Scientist: How does this 87-residue minibinder sit on its target, tRNA(adenine(34)) deaminase?

Target: MDSFMAAAIAEARQGLSEGGIPIGSVLVKDGKIIGRGHNKRVQDNDPVTHAEIDCLRNAGRIGKYDDTVLYSTLMPCYLCAGAVVQFGIKKVIAGESTTFAGAREFMESHGVETIDLNLDECKQLMRDFIAQKPRLWNEDIGK

Starting design: GAIIVNLFGGGIYLLYDKKDKEAYLILDNGAFKLNDPSDEEFKDMARAFMEFFKKYFGIDIPEKFVDEMKEKVKPLVPIILKIFEKQ

Computed backbone of the complex, before any changes:
Amino acid sequence: MDSFMAAAIAEARQGLSEGGIPIGSVLVKDGKIIGRGHNKRVQDNDPVTHAEIDCLRNAGRIGKYDDTVLYSTLMPCYLCAGAVVQFGIKKVIAGESTTFAGAREFMESHGVETIDLNLDECKQLMRDFIAQKPRLWNEDIGK
Amino acid sequence: GAIIVNLFGGGIYLLYDKKDKEAYLILDNGAFKLNDPSDEEFKDMARAFMEFFKKYFGIDIPEKFVDEMKEKVKPLVPIILKIFEKQ
């Protein structure tokens, strides 16, 4: 398992322990985590604070993103992919995309390298959550 | 599944992947696989602990001590791995 993906999974499990959707992200620059976050829909009553948005907020105003790598436990949705493209993040590493295909093609069409690690740990985490709280998951994806 | 140990109110996480028998040290600014680290990975762990000490205790350890800190971190790794293997 990639060590930064392990950190993103820890964020996802922290979010789950808080009663939220277990999706986590970290932003990496020069081999260091400069931001980390998890889905805060439930915790903050905030429908737009997905893991990637929370992560970018916590990284702060770093100025330039072209030398960063975004790790997410699930392939980013269109909301978060918009931030990736807008800020010029060149590389996204997803834990899995089986549960949710996300906006992979959108990001790639804008020159973003996407890597899907297809990790069983990430898939199982989402599968277990959706089995327990399917309506919360559907809400987060606009269904 | 995975075992997660949360220390210092979330300042340090240990994650153990039981399937692959892989352990990870996770700090605010870094994540490190504990299975067979390279010398550079041990140095990066040392730097991450030096930043942790600065953030949480106000202790500033200059970069020139990174090798000394590395030598203090190295023996902890096999102890952590043995603890997880007993789970």

Colleague: Its strands lie against the target's first helix. Binder Ile4, Tyr13, Leu15, Tyr24, Ile26 and Ala31 cover the target from Met1 to Arg13. Binder Glu22, Leu27 and Asn29 hydrogen-bond to target Met1, Arg36 and Ile33 respectively, and binder Lys19 forms a salt bridge with target Asp120. All structures and effects on binding here are computed predictions, not measurements.

Scientist: If D20M and Y24F were the only changes to the binder, would binding remain the same?

Colleague: No, it is predicted to increase greatly. Binder loop residue Asp20 has no stable partner, whereas Met20 rests against target Met1. On strand 3, Phe24 gives up tyrosine's hydrogen bond to the target's Met1 backbone but still covers target Met1, Ser3 and Ala6. Greasier surroundings may suit that methionine, though neither edit can be credited alone. Both carry forward into the parent sequence, the best design so far.

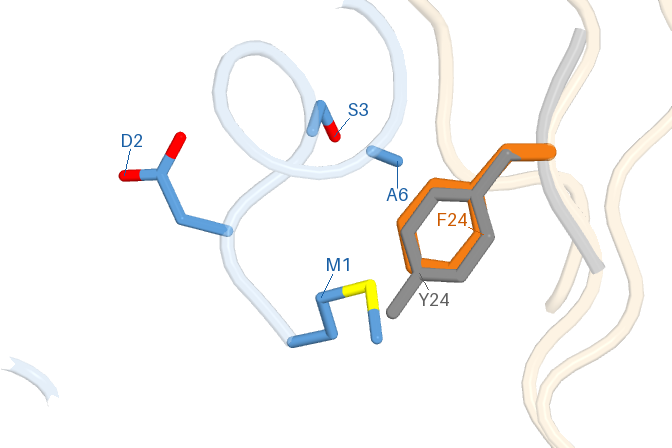
Y24F beside target Met1, Asp2, Ser3 and Ala6, with the old side chain gray, the new orange and target residues blue. Here and below, any dashes link polar atoms that lie close in one sampled model; some don't hold up in repeat predictions, and the text doesn't count them.

Scientist: Does L27T push affinity up or down?

Colleague: Far down, in the prediction. Binder Leu27, on strand 3, bonds to target Arg36 through its backbone, and the variant cannot be placed reliably. Threonine has the same backbone atoms, so that contact doesn't explain the loss.

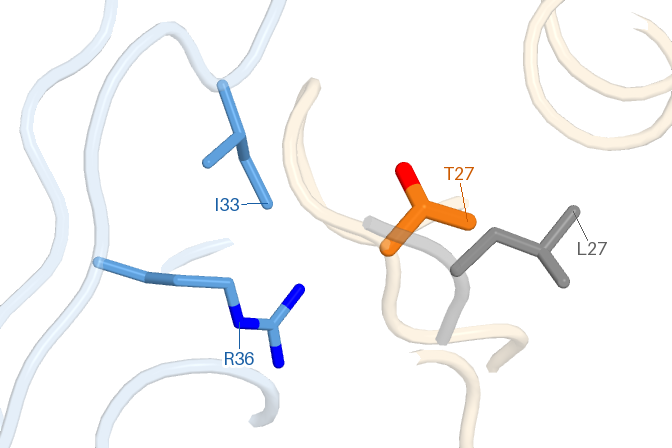
L27T overlaid on the parent's pose, near target Ile33 and Arg36.

Scientist: Does Y13T with G30Y weaken or strengthen the association?

Colleague: It greatly weakens the modelled association. On binder strand 2, Thr13 loses tyrosine's hydrogen bond to target Gln14 and only grazes target Ala10. On strand 4, Gly30 brushes target Ile33, while its replacement leans on target Lys32. This trial alone cannot separate the edits.

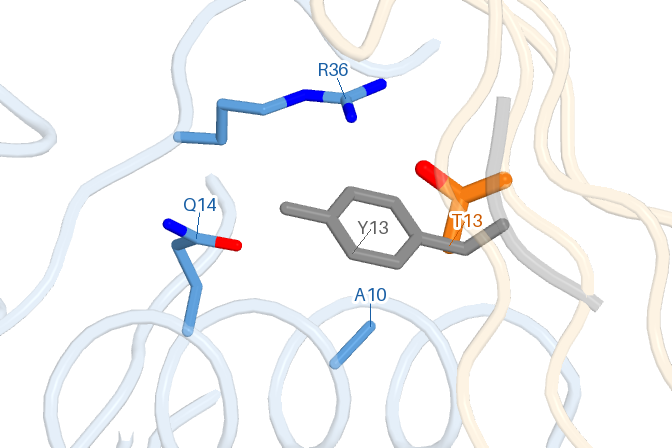
Y13T with target Ala10, Gln14 and Arg36.

Scientist: If we make M20L and G30W, do we lose affinity?

Colleague: Yes, predicted affinity falls sharply. The edits replace the methionine touching target Met1 and the glycine beside target Ile33, and no dependable arrangement emerges. A large ring may fit poorly at binder position 30, but Leu20 could contribute.

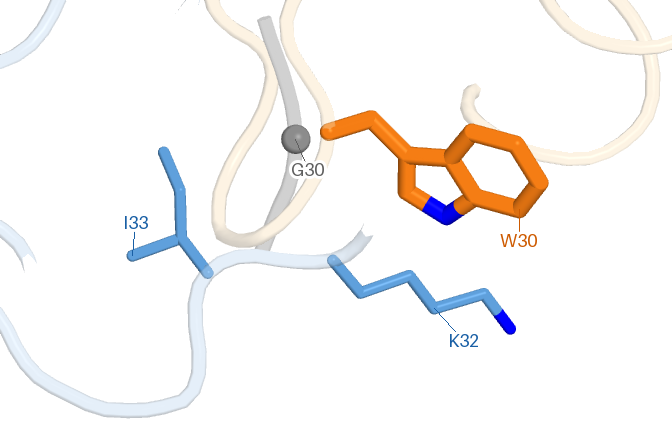
G30W with target Lys32 and Ile33.

Scientist: Is binding preserved, improved or reduced following E22K?

Colleague: Much reduced, by prediction. Binder Glu22, on strand 3, hydrogen-bonds to the backbone of target Met1. Lysine reverses the charge and cannot accept such a bond, which may be why the binder's placement becomes uncertain.

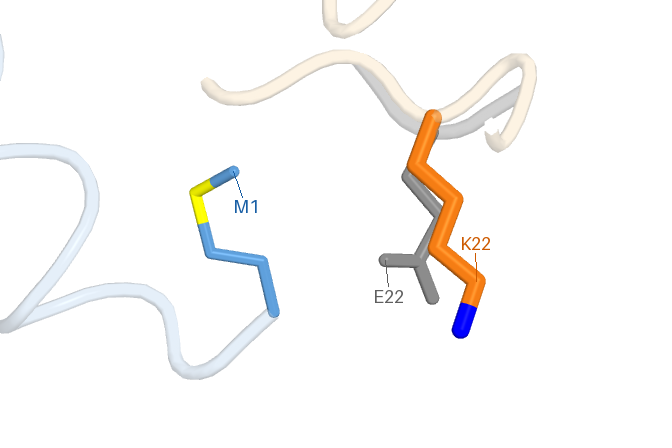
E22K with target Met1.

Scientist: Characterise the effect of Y13T alone.

Colleague: Favourable: predicted binding improves, and the edit joins the parent sequence. Threonine again gives up the bond to target Gln14 and most contact with target Ala10. Elsewhere, binder Ala31 gains a backbone hydrogen bond to target Ser3, while binder Ala2 and Asn6 lose bonds to target Glu121 and Gln14. These contacts don't clearly explain the gain, but the result implicates G30Y in the earlier pairing.

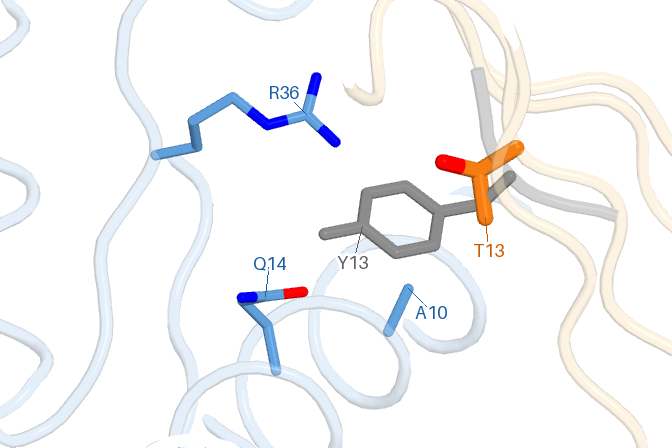
Y13T beside target Ala10, Gln14 and Arg36.

Scientist: If D17H and D28W were the only differences from the parent sequence, would binding stay the same?

Colleague: No, it is expected to drop steeply. Binder Asp17, on strand 2, touches target Met1 near the like-charged target Glu121, and binder loop residue Asp28 bonds through its backbone to target Arg36. Histidine might ease the repulsion, but the variant has no trustworthy fit, and either edit could be responsible.

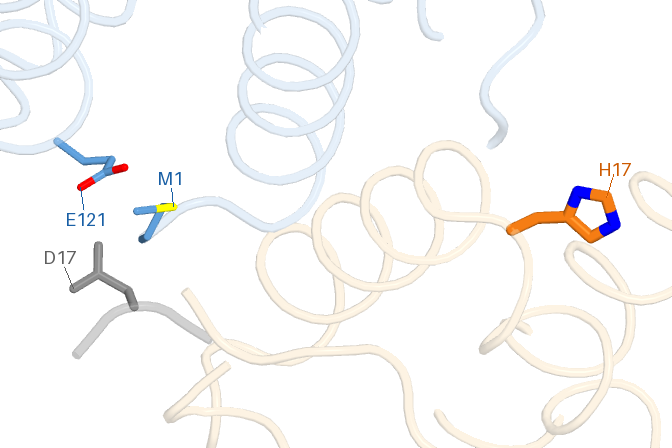
D17H overlaid on the parent's pose, near target Met1 and Glu121.

Scientist: In your opinion, does I26W with L27D push affinity up or down?

Colleague: Down, by a large predicted margin, leaving the docking unresolved. Binder Ile26 sits against target Ala7, where tryptophan may be too bulky. Aspartate also adds charge to strand 3, at the residue bonding to target Arg36. Their effects can't be separated.

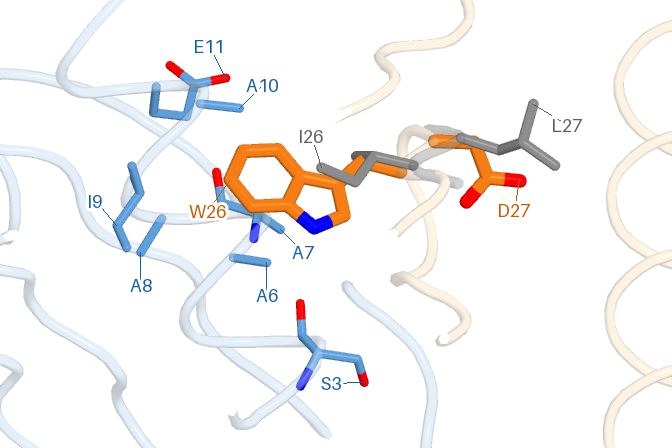
I26W and L27D overlaid on the parent's pose, along target Ser3 and Ala6 through Glu11.

Scientist: Does E22F weaken or strengthen the association?

Colleague: It weakens it markedly in the model, with no clear placement. Like lysine, phenylalanine cannot accept the hydrogen bond from the target's Met1 backbone, suggesting that losing glutamate matters even without charge reversal.

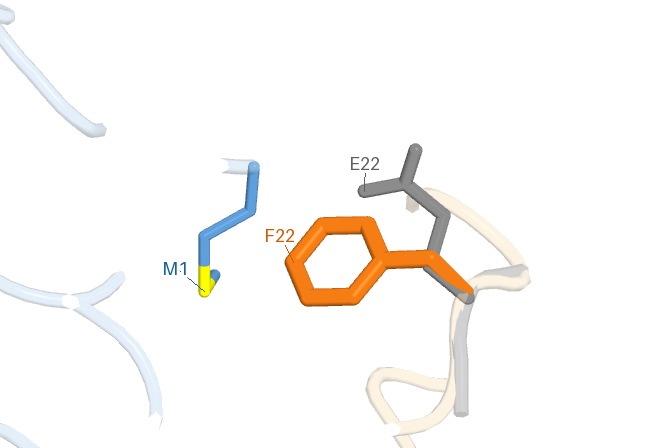
E22F overlaid on the parent's pose, near target Met1.

Scientist: If we make D17N and F24V, do we lose affinity?

Colleague: Yes, computed affinity falls a long way, and the new contacts are uncertain. Both original binder residues touch target Met1. Asparagine removes a charge near target Glu121, while valine probably covers less of target Ser3 and Ala6 than the ring does. Neither edit is isolated.

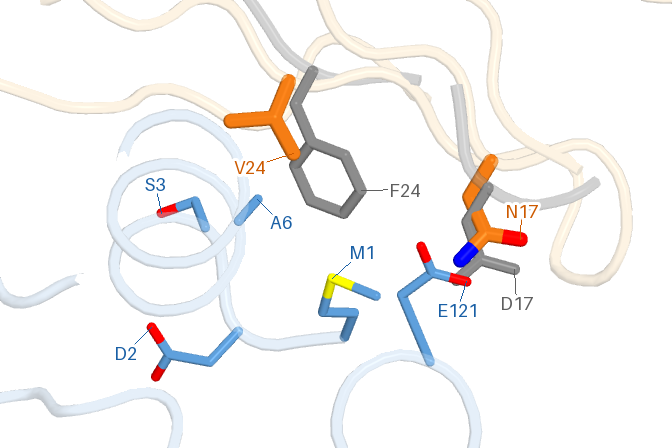
F24V and D17N overlaid on the parent's pose, with target Met1, Ser3, Ala6 and Glu121.

Scientist: Is binding preserved, improved or reduced following F24S?

Colleague: Predicted binding is greatly reduced, with no settled position for the binder. Small, polar serine presumably cannot replace the ring's broad contact with target Met1, Ser3 and Ala6.

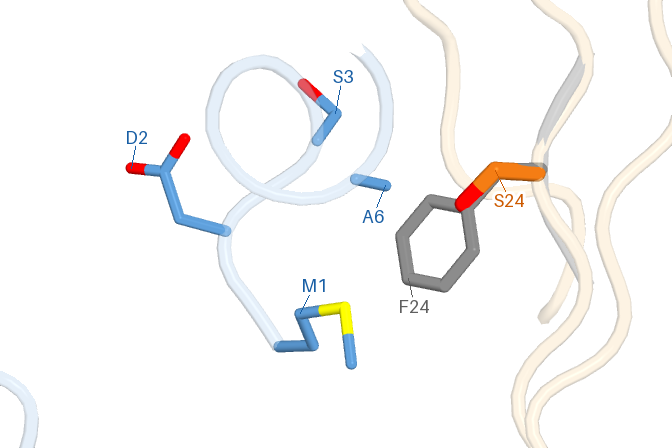
F24S overlaid on the parent's pose, with target Met1, Asp2, Ser3 and Ala6.

Scientist: Characterise the effect of A31E.

Colleague: Very unfavourable: modelled binding suffers. Binder Ala31, on strand 4, nestles against target Ser3 and Phe4. The variant's fit is unresolved, but a long, charged side chain probably lacks room there.

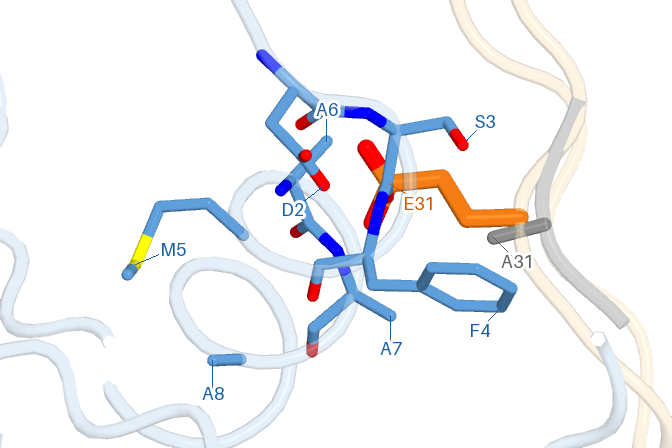
A31E overlaid on the parent's pose, along target Asp2 through Ala8.

Scientist: If only N6H and K33Y differed from the parent sequence, would binding remain the same?

Colleague: No, a large decrease is predicted, with no reliable docking. Binder Asn6, on strand 1, only skims target Gln14, as binder Lys33, on strand 4, does target Met1 and Ser3. Such light contacts don't explain the loss.

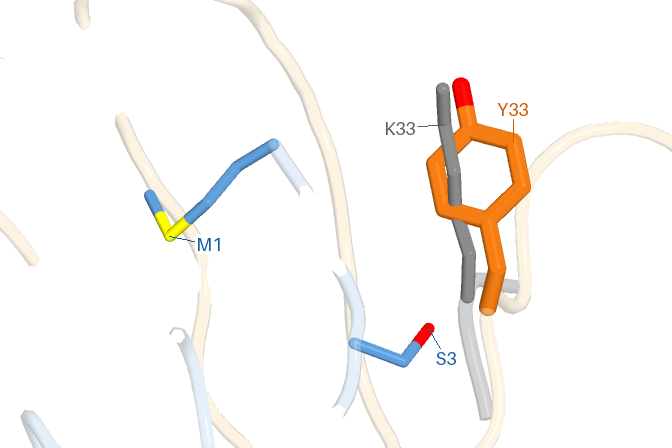
K33Y with target Met1 and Ser3.

Scientist: Does A2I push affinity up or down?

Colleague: Up, in the prediction, so it enters the parent sequence. On binder strand 1, Ala2 hardly reaches target Glu121, whereas isoleucine lies against it. Binder Leu15 also gains contact with target Ala6, although binder Met20 leaves target Met1. The larger side chain plausibly fills spare space.

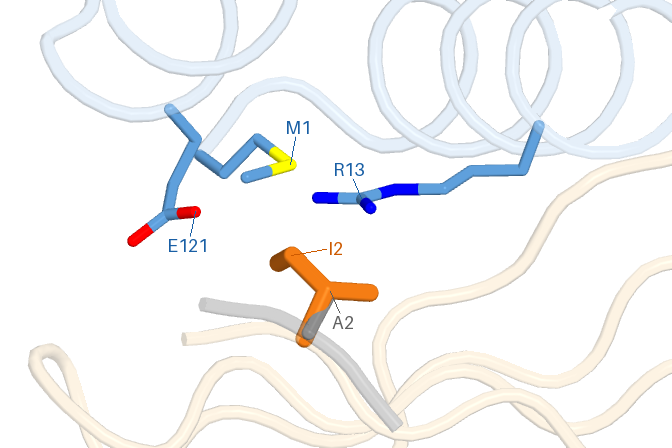
A2I with target Met1, Arg13 and Glu121.

Scientist: Does D17E with K33V weaken or strengthen the association?

Colleague: It strongly weakens the predicted association. Binder Glu17 still touches target Met1 near target Glu121, and binder Val33, like lysine, just brushes target Met1 and Ser3. Binder Asp28 loses its backbone bond to target Arg36, which may contribute, but the contacts at the edited positions explain little.

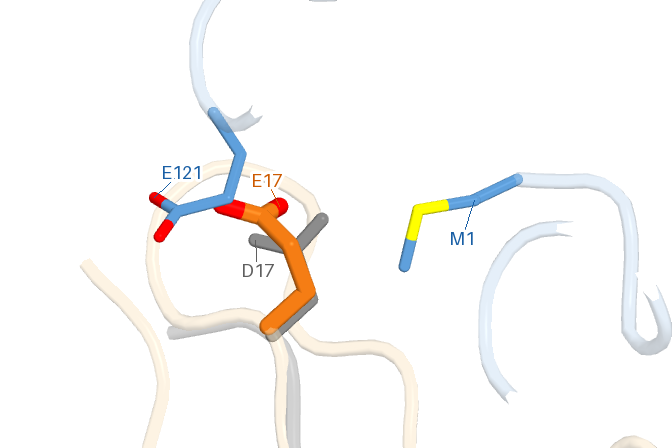
D17E with target Met1 and Glu121.

Scientist: If we make F24K, do we lose affinity?

Colleague: Yes, expected affinity falls heavily, and no convincing complex emerges. Flexible, charged lysine seems a poor substitute for a flat ring over target Met1, Ser3 and Ala6.

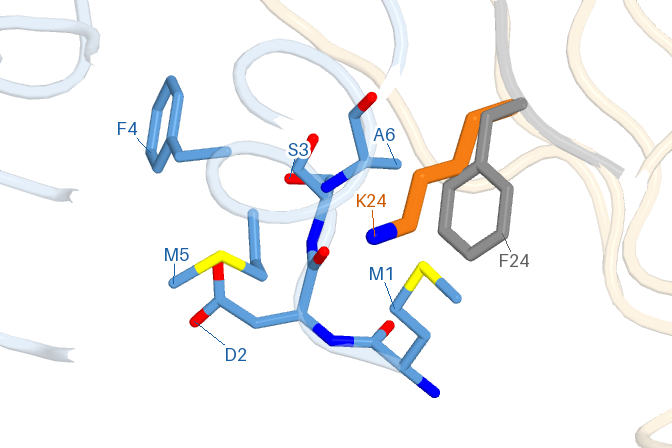
F24K overlaid on the parent's pose, along target Met1 through Ala6.

Scientist: Which design ranks highest overall?

Colleague: The one carrying A2I, Y13T, D20M and Y24F. Its predicted binding is far better than the starting design's, and its interface is modelled with confidence.

Final design: GIIIVNLFGGGITLLYDKKMKEAFLILDNGAFKLNDPSDEEFKDMARAFMEFFKKYFGIDIPEKFVDEMKEKVKPLVPIILKIFEKQ

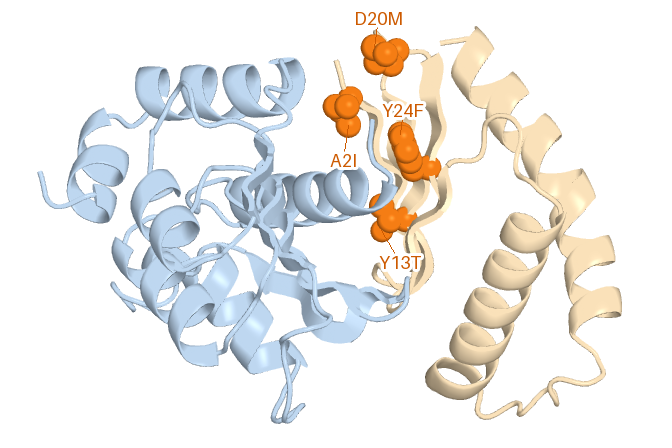
The final complex, target pale blue and binder pale orange, with side chains that differ from the start as orange spheres.

Scientist: What does this target want from a binder?

Colleague: The predictions favor a largely nonpolar sheet against the target's first helix: an aromatic ring at binder position 24, small Ala31, and aliphatic Ile4, Leu15 and Ile26. They prefer isoleucine to alanine at binder position 2 and threonine to tyrosine at 13. Binder Met20 is supported only together with Phe24.

Around that face, the favored design keeps binder Glu22 bonded to target Met1, binder Lys19 paired with target Asp120, and the backbone of binder residues 27 to 29 bonded to target Arg36 and Ile33. In the binder, the predictions argue against serine or lysine at 24, lysine or phenylalanine at 22, threonine at 27, glutamate at 31 and, probably, large rings in place of Gly30.